# Side-chain replacements in a minibinder for a Knr4/Smi1-like protein

The surface this binder covers combines the exposed edge of a β-sheet with neighboring loops, and offers a mix of aromatic, aliphatic and charged side chains. It belongs to a Knr4/Smi1-like domain-containing protein from Streptomycetaceae. The binder is a 71-residue minibinder that meets it mainly through its first strand and its helix.

Target sequence: MDWRELILGLLPEAELAGPADGADLAGVERVLGQPLPGDLASLLRVCDGVAGRHGTDVVWSARRIARENAELRGTPEFASLYMPFEPLMFFGDNGGGDLFGVVRVPERSDVFVWDHESDGRSWAAGGLEDYLRRALPAAGDWYRY

Starting binder sequence: MSSRRRYNINFPLDDGEPVRFEIDVTDDGIDVVIRTLDGRELGRVGTAPDPDFPPLNLFAFVFEQARLLRR

Modelled complex:
């Protein structure tokens, strides 16, 4: 998969960061205790973050993935408010507080969106490529039913 | 009663039709109702109370229930 060609073809103004450091990639798995999906790791080796329309962080950097997921999972006050976050590894957002995560328990390629206002978890895409094809060209809440 | 917790997971069936898993956790047990988005009930599963719910494998449960729904 040529990730740069795919991303820029879907949204020419997308901003792609430089390649992720191998230590940052390994750090995600070490910090979270879950493997990175192979396609997400492959994308991050090409670009460590993708900003889409209006600067929305369609794909986070490896360091941000580790930090944001660890923070959500490790905040004790959230245990009484939300379903567990551990089944999803969040890797991107909609710019408004909703987060996109790939399913890690069980290990699947499916991408779900967390609706931060309702705590709802909704299937958004069948995998990373499908997610990019939906999210990058969209001008609104493409993932809502 | 303030002990009720509701969780919603939306997931497409094998034919692509999106459904909502409405999961109610109360002192009396766990009720899962599976509905189409227009409100038609497709199935229902109830289980005994589980003080550790929702479990970390909740998505595995949802995926299995979606697979078992007849089309």
């Amino acid at each position: 998969m040529d990730w740069r060609e795919l991303i820029l073809g879907l949204l020419p103004e997308a901003e792609l960061a430089g390649p992720a450091d191998g230590a940052d990639l390994a750090g995600v798995e070490r910090v979270l205790g879950q493997p990175l999906p192979g396609d997400l790791a492959s994308l991050l080796r090409v670009c460590d973050g993708v900003a889409g329309r209006h600067g929305t962080d369609v794909v986070w950097s490896a360091r941000r993935i580790a930090r944001e997921n660890a923070e959500l999972r490790g905040t004790p006050e959230f245990a009484s408010l939300y379903m567990p976050f551990e089944p999803l590894m969040f890797f991107g957002d909609n710019g408004g507080g909703d987060l996109f995560g790939v399913v890690r328990v069980p290990e699947r390629s499916d991408v779900f969106v967390w609706d931060h206002e309702s705590d709802g978890r909704s299937w958004a895409a069948g995998g990373l490529e499908d997610y990019l094809r939906r999210a990058l060209p969209a001008a609104g809440d493409w993932y809502r039913y | 009663m303030s002990s009720r917790r509701r969780y919603n997971i939306n997931f497409p069936l094998d034919d692509g039709e999106p459904v909502r898993f409405e999961i109610d956790v109360t002192d009396d047990g766990i009720d899962v109702v599976i509905r189409t988005l227009d409100g038609r009930e497709l199935g229902r599963v109830g289980t005994a109370p589980d003080p550790d719910f929702p479990p970390l494998n909740l998505f595995a449960f949802v995926f299995e229930q979606a697979r078992l729904l007849r089309r």

All structures here are computed, as is every verdict on whether binding rises, falls or holds; nothing is measured. Each trial alters the best design so far and is compared with it.

1. Q: Is the binder expected to gain or lose affinity on changing phenylalanine 59 to tryptophan and phenylalanine 63 to isoleucine? A: It is predicted to lose a great deal. Both positions lie on the helix. Trp59 keeps the old ring's contacts with the target's Pro87, Leu88, Phe112 and Arg121 and adds Met83 and Val103. Ile63 retains Arg108 but gives up Val103, Pro106 and Phe112. Losing that nonpolar packing may be the cost, though the bulkier tryptophan could also contribute.

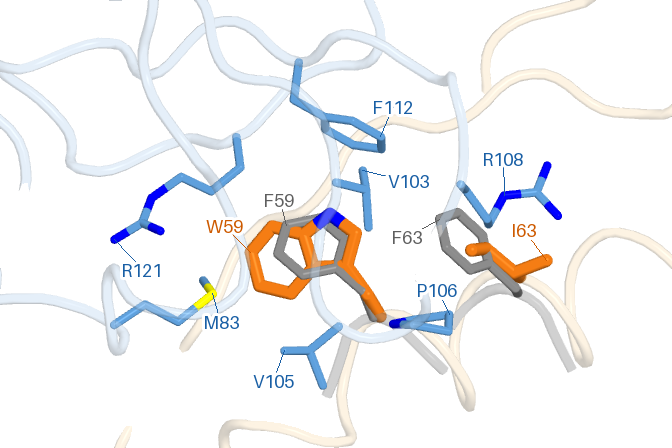
Phenylalanine 59 to tryptophan and phenylalanine 63 to isoleucine near the target's Met83, Val103, Pro106 and Phe112, with old side chains gray, new ones orange and target residues blue. Only one of the repeated predictions is pictured each time, with dashes for its possible hydrogen bonds; only those that persist from model to model count as bonds in the text.

2. Q: Would you keep or drop a variant with asparagine 8 to glutamine and phenylalanine 11 to glycine? A: Drop it; predicted binding suffers. In the binder's first strand, Gln8 preserves the backbone hydrogen bond to the target's Arg121. Phe11 rests against the target's Phe112 and Trp123, whereas glycine only grazes Trp123 and Tyr145. Glycine removes aromatic packing and tends to loosen strands, making it the likelier cause.

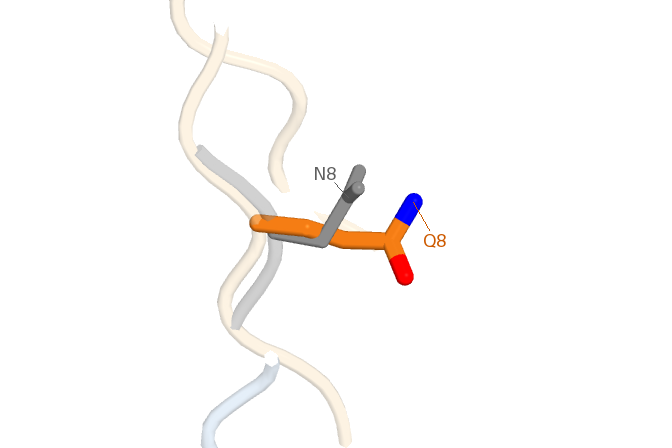
Asparagine 8 to glutamine, with no target residue near enough to draw.

3. Q: Is the target predicted to be bound less tightly after changing leucine 37 to methionine? A: No, about equally tightly in the prediction. From a binder loop, Leu37 leans on the target's Tyr145, which methionine hardly reaches. The contact appears to be minor, and leucine stays.

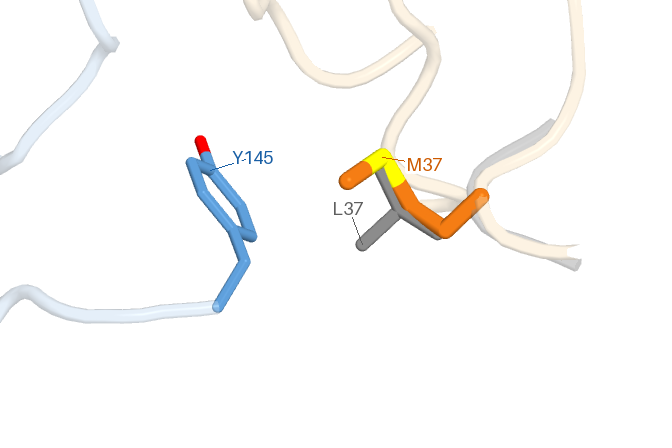
Leucine 37 to methionine beside the target's Tyr145.

4. Q: Is predicted affinity likely to rise or fall with proline 12 to alanine? A: It is expected to fall sharply. Just past the binder's first strand, Pro12 lies against the target's Trp123. Alanine loses that contact and merely brushes Tyr145. Proline rings stack well on aromatic faces and also restrain the backbone, so this single replacement may sacrifice both packing and loop shape.

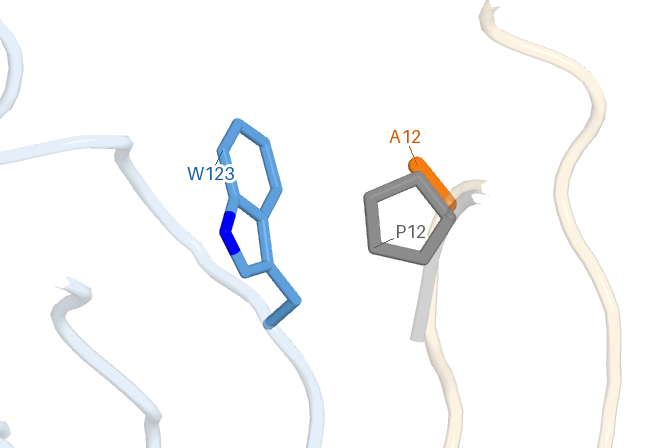
Proline 12 to alanine beside the target's Trp123.

5. Q: Would you keep or drop alanine 60 to methionine together with phenylalanine 63 to tyrosine? A: Either way; predicted binding hardly shifts. On the helix, Met60 keeps alanine's contact with the target's Pro106 and extends to Val105. Tyr63 holds on to Pro106 and Arg108 and hydrogen-bonds to Asp110, but leaves Val103 and Phe112. Gains and losses may cancel, and the starting design remains the best so far.

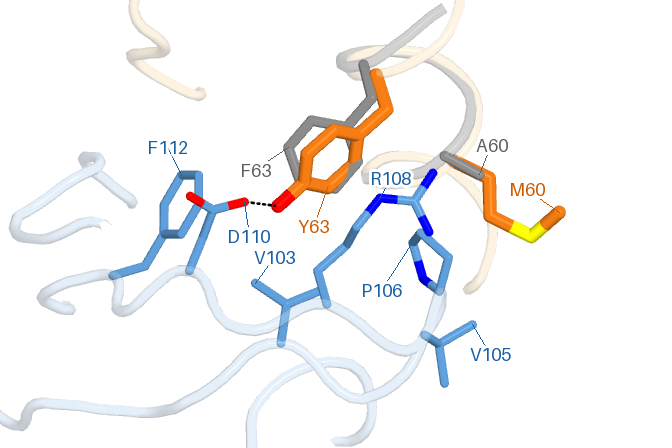
Alanine 60 to methionine and phenylalanine 63 to tyrosine among the target's Val105, Pro106, Arg108 and Asp110.

6. Q: Is the target expected to be bound less tightly after asparagine 8 to glutamine alone? A: No, modelled binding is about the same. Either residue bonds to the target's Arg121 through its backbone, so a longer side chain need not matter. Asn8 stays, and the result points to Gly11 as the source of the loss in trial 2.

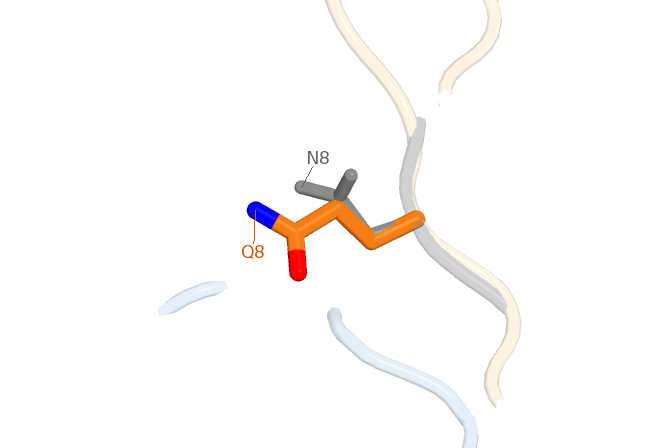
Asparagine 8 to glutamine, with no target residue close enough to be shown.

7. Q: Is a variant with isoleucine 9 to valine and phenylalanine 59 to threonine predicted to gain or lose affinity? A: It is expected to lose, and heavily. The shorter Val9 on the binder's strand no longer reaches the target's Met83. Thr59 hydrogen-bonds to the backbone of the target's Val105 but abandons Pro87, Leu88, Phe112 and Arg121, while the binder's Phe63 slips off Pro106. A polar bond seems poor compensation for so much packing, although the two replacements cannot be weighed separately.

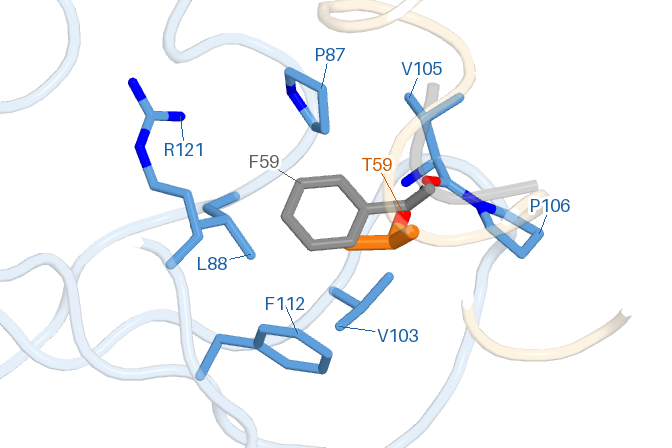
Phenylalanine 59 to threonine among the target's Pro87, Leu88, Val105, Phe112 and Arg121.

8. Q: Would you keep or drop asparagine 10 to aspartate? A: Keep it; predicted binding improves, and this becomes the best design so far. Asp10 preserves the strand's backbone hydrogen bonds to the target's Arg121 and Trp123, along with the hydrogen bond to Ser122. It leaves the target's Tyr145, which the binder's Glu17 now touches, and the binder's Leu56 picks up Pro87. A carboxylate may accept the serine's hydrogen bond more strongly and suit the nearby positive charge of Arg121, though no salt bridge appears.

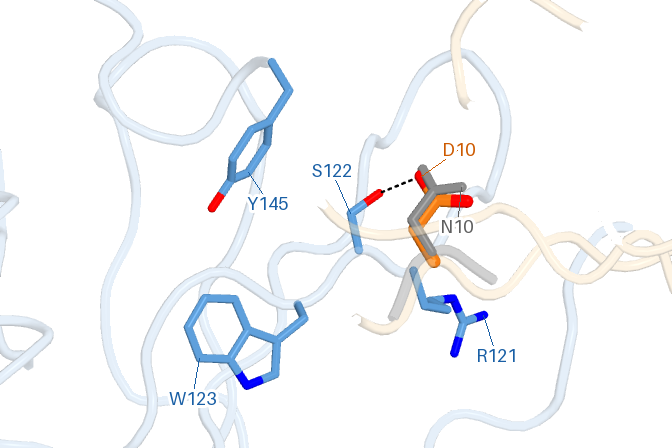
Asparagine 10 to aspartate beside the target's Arg121, Ser122, Trp123 and Tyr145.

9. Q: With Asp10 in place, is the target predicted to be bound less tightly after asparagine 8 to glutamine? A: No, about as tightly, by computation. The backbone bond to the target's Arg121 again survives. Along the binder's helix, Pro55, Leu56 and Leu58 shed contacts with the target's Pro84, Pro87 and Met83, respectively, while the binder's Pro54 takes up Pro84. These shifts have no evident net effect, and Asn8 is retained.

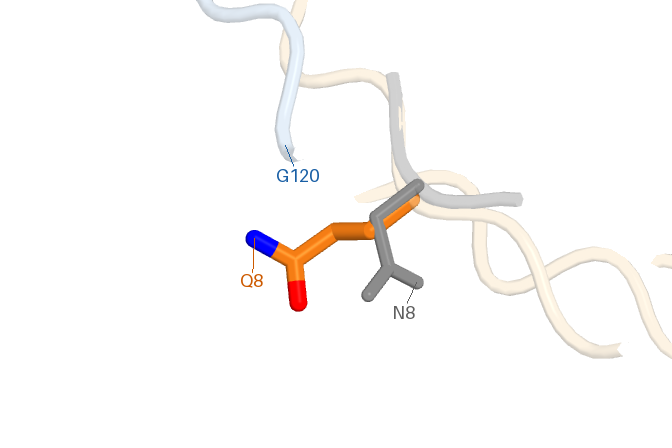
Asparagine 8 to glutamine near the target's Gly120.

10. Q: Is arginine 5 to lysine predicted to raise or lower affinity? A: Neither; affinity is expected to hold. Early in the binder's first strand, Arg5 only skims the target's loop from Ala79 to Tyr82. Lysine keeps the positive charge and hydrogen-bonds to the backbone of Ala79. Such a peripheral bond may be worth little in competition with water, and the replacement is not adopted.

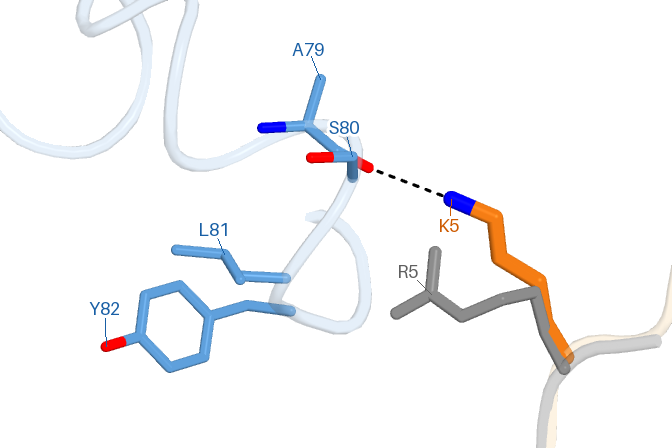
Arginine 5 to lysine near the target's Ala79, Ser80, Leu81 and Tyr82.

11. Q: Would you keep or drop isoleucine 9 to serine combined with phenylalanine 63 to tryptophan? A: Drop it; predicted binding suffers badly. Ser9 trades packing against the target's Met83 for a hydrogen bond to the backbone of Arg121. Trp63 touches the target's Arg108 and Asp110 but loses Val103, Pro106 and Phe112. The binder's Asp10 also loses its backbone bond to Arg121, and its bonding to Ser122 rearranges. Both replacements give up nonpolar contacts, so either or both could be responsible.

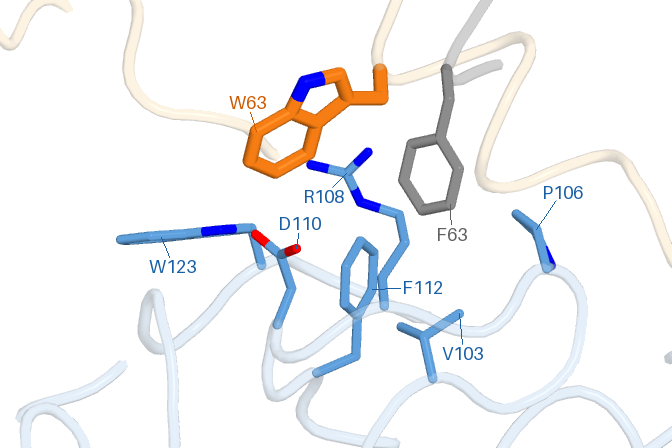
Phenylalanine 63 to tryptophan among the target's Val103, Pro106, Arg108, Asp110 and Phe112.

12. Q: Is the target expected to be bound less tightly after proline 55 to aspartate and leucine 56 to alanine? A: No, more tightly in the prediction, and both are carried into the new best design so far. At the start of the helix, Asp55 sits against the target's Pro84 as proline did. Ala56 keeps Pro87 but releases Pro84 and Glu86, and the binder's Phe59 gains Met83. Aspartate often stabilizes a helix's first turn, and the smaller alanine may let the helix settle better. Neither is tested alone, so the credit belongs to the pair.

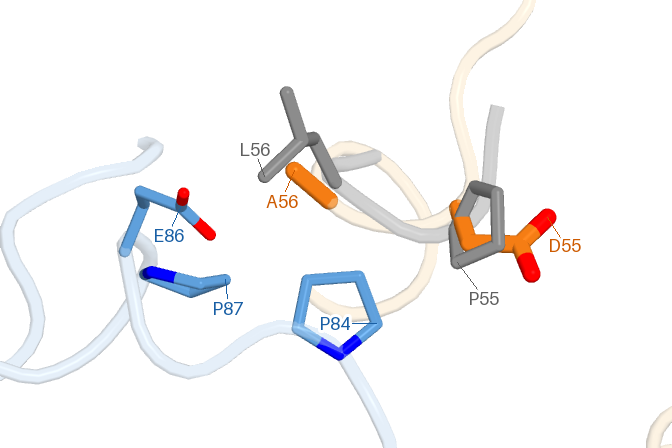
Proline 55 to aspartate and leucine 56 to alanine beside the target's Pro84, Glu86 and Pro87.

13. Q: Is affinity expected to be gained or lost with phenylalanine 11 to alanine and alanine 60 to glycine? A: A loss is predicted, so the pair is set aside. Ala11 scarcely reaches the target's Phe112 and Trp123, where the ring rested, and Gly60 all but loses the target's Pro106. The result echoes the removal of Phe11 in trial 2, though glycine may also weaken the helix.

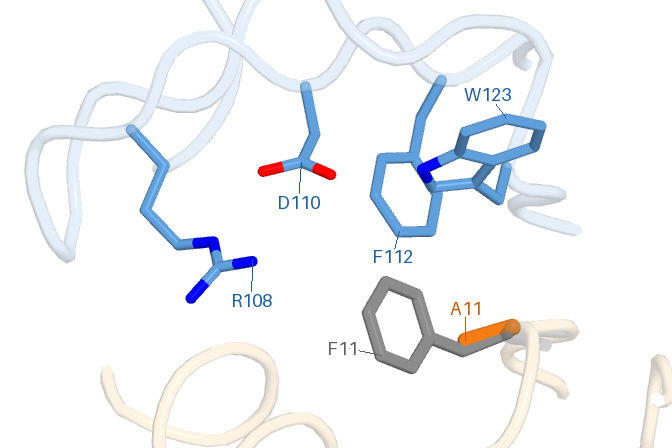
Phenylalanine 11 to alanine near the target's Phe112 and Trp123.

14. Q: Would you keep or drop arginine 70 to lysine? A: Either way; computed binding stays level. At the far end of the binder's helix, neither side chain makes lasting contact with the target, and the charge is unchanged. Arg70 stays.

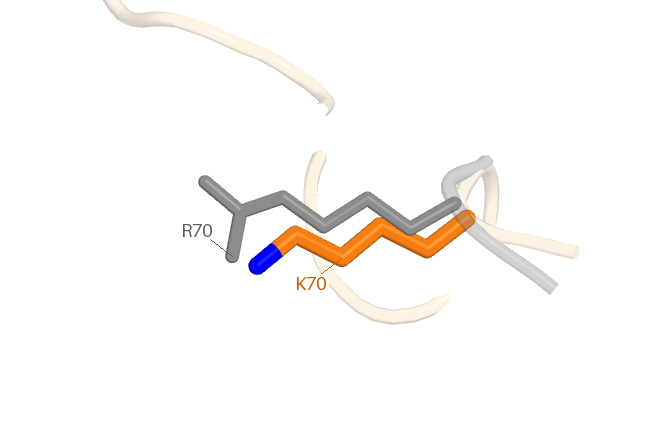
Arginine 70 to lysine, with no target residue within drawing range.

15. Q: Is the target predicted to be bound less tightly after aspartate 55 to threonine and phenylalanine 63 to tyrosine? A: Yes, less tightly as modelled. Thr55 still meets the target's Pro84 but lacks aspartate's charge. Tyr63 again gains a hydrogen bond to the target's Asp110 while leaving Val103 and Phe112, and the binder's Glu17 and Ala56 lose Tyr145 and Pro87. Tyrosine was tolerated alongside Met60 in trial 5, so the loss could reflect Thr55, a tyrosine cost that methionine masked, or both.

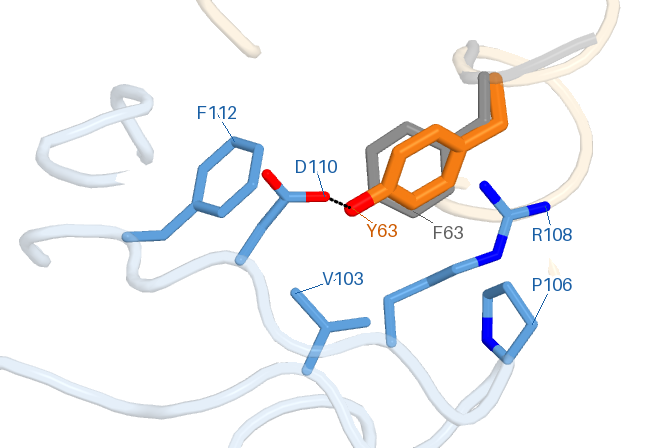
Phenylalanine 63 to tyrosine among the target's Val103, Pro106, Arg108, Asp110 and Phe112.

16. Q: Is proline 18 to methionine expected to add affinity or cost it? A: Neither; predicted affinity holds about steady. In this binder loop, methionine keeps proline's contact with the target's Tyr145 and adds Trp123, while the binder's Glu17 loses Tyr145. The exchange may simply balance out, and Pro18 remains.

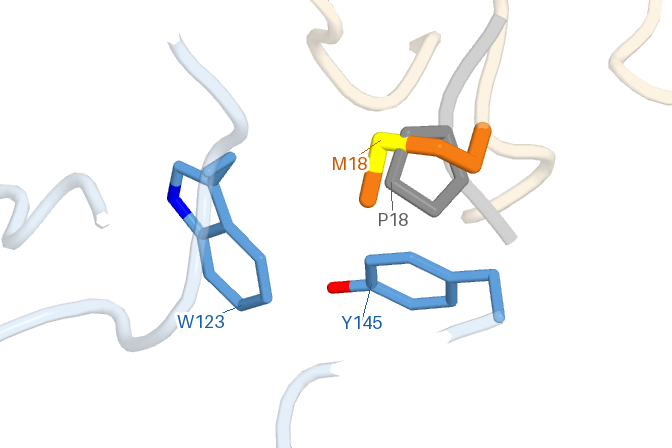
Proline 18 to methionine beside the target's Trp123 and Tyr145.

The best design overall comes from trial 12 and carries asparagine 10 to aspartate, proline 55 to aspartate and leucine 56 to alanine. It is predicted to bind far better than the starting design, with a confidently modelled interface.

Final binder sequence: MSSRRRYNIDFPLDDGEPVRFEIDVTDDGIDVVIRTLDGRELGRVGTAPDPDFPDANLFAFVFEQARLLRR

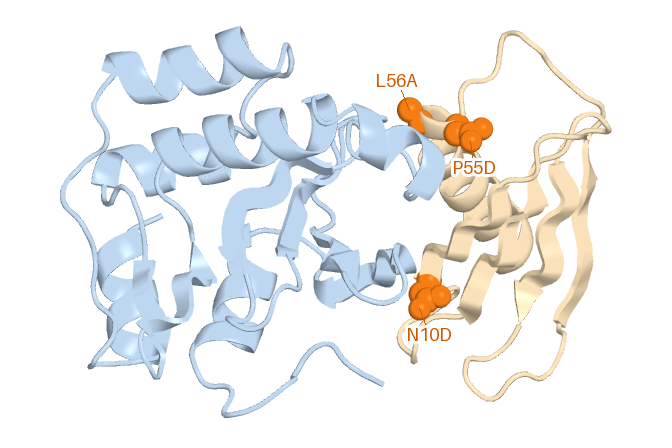
The whole final complex, with the target pale blue, the binder pale orange and side chains that differ from the start as orange spheres.

The predictions favor a binder strand whose positions 8 and 10 pair with the backbone of the target's Arg121 and Trp123, with aspartate at 10 bonding to Ser122. Next along the binder, they favor an aromatic ring at 11 against the target's Phe112 and Trp123, and proline at 12 against Trp123. Isoleucine at 9 covers the target's Met83, though its replacements are only tested in pairs.

On the helix, they favor aspartate at 55 together with a small alanine at 56, facing the target's Pro84 and Pro87. Phenylalanines at 59 and 63 cover the largely nonpolar patch that includes the target's Leu88, Val103, Pro106 and Phe112; no variant replacing either comes out ahead, although each carries a second change. The binder's positions 5, 8, 18, 37 and 70 tolerate the replacements tried. What the predictions discourage is removing the rings at 11 and 12, or giving up central nonpolar packing in the hope that a new hydrogen bond will pay for it.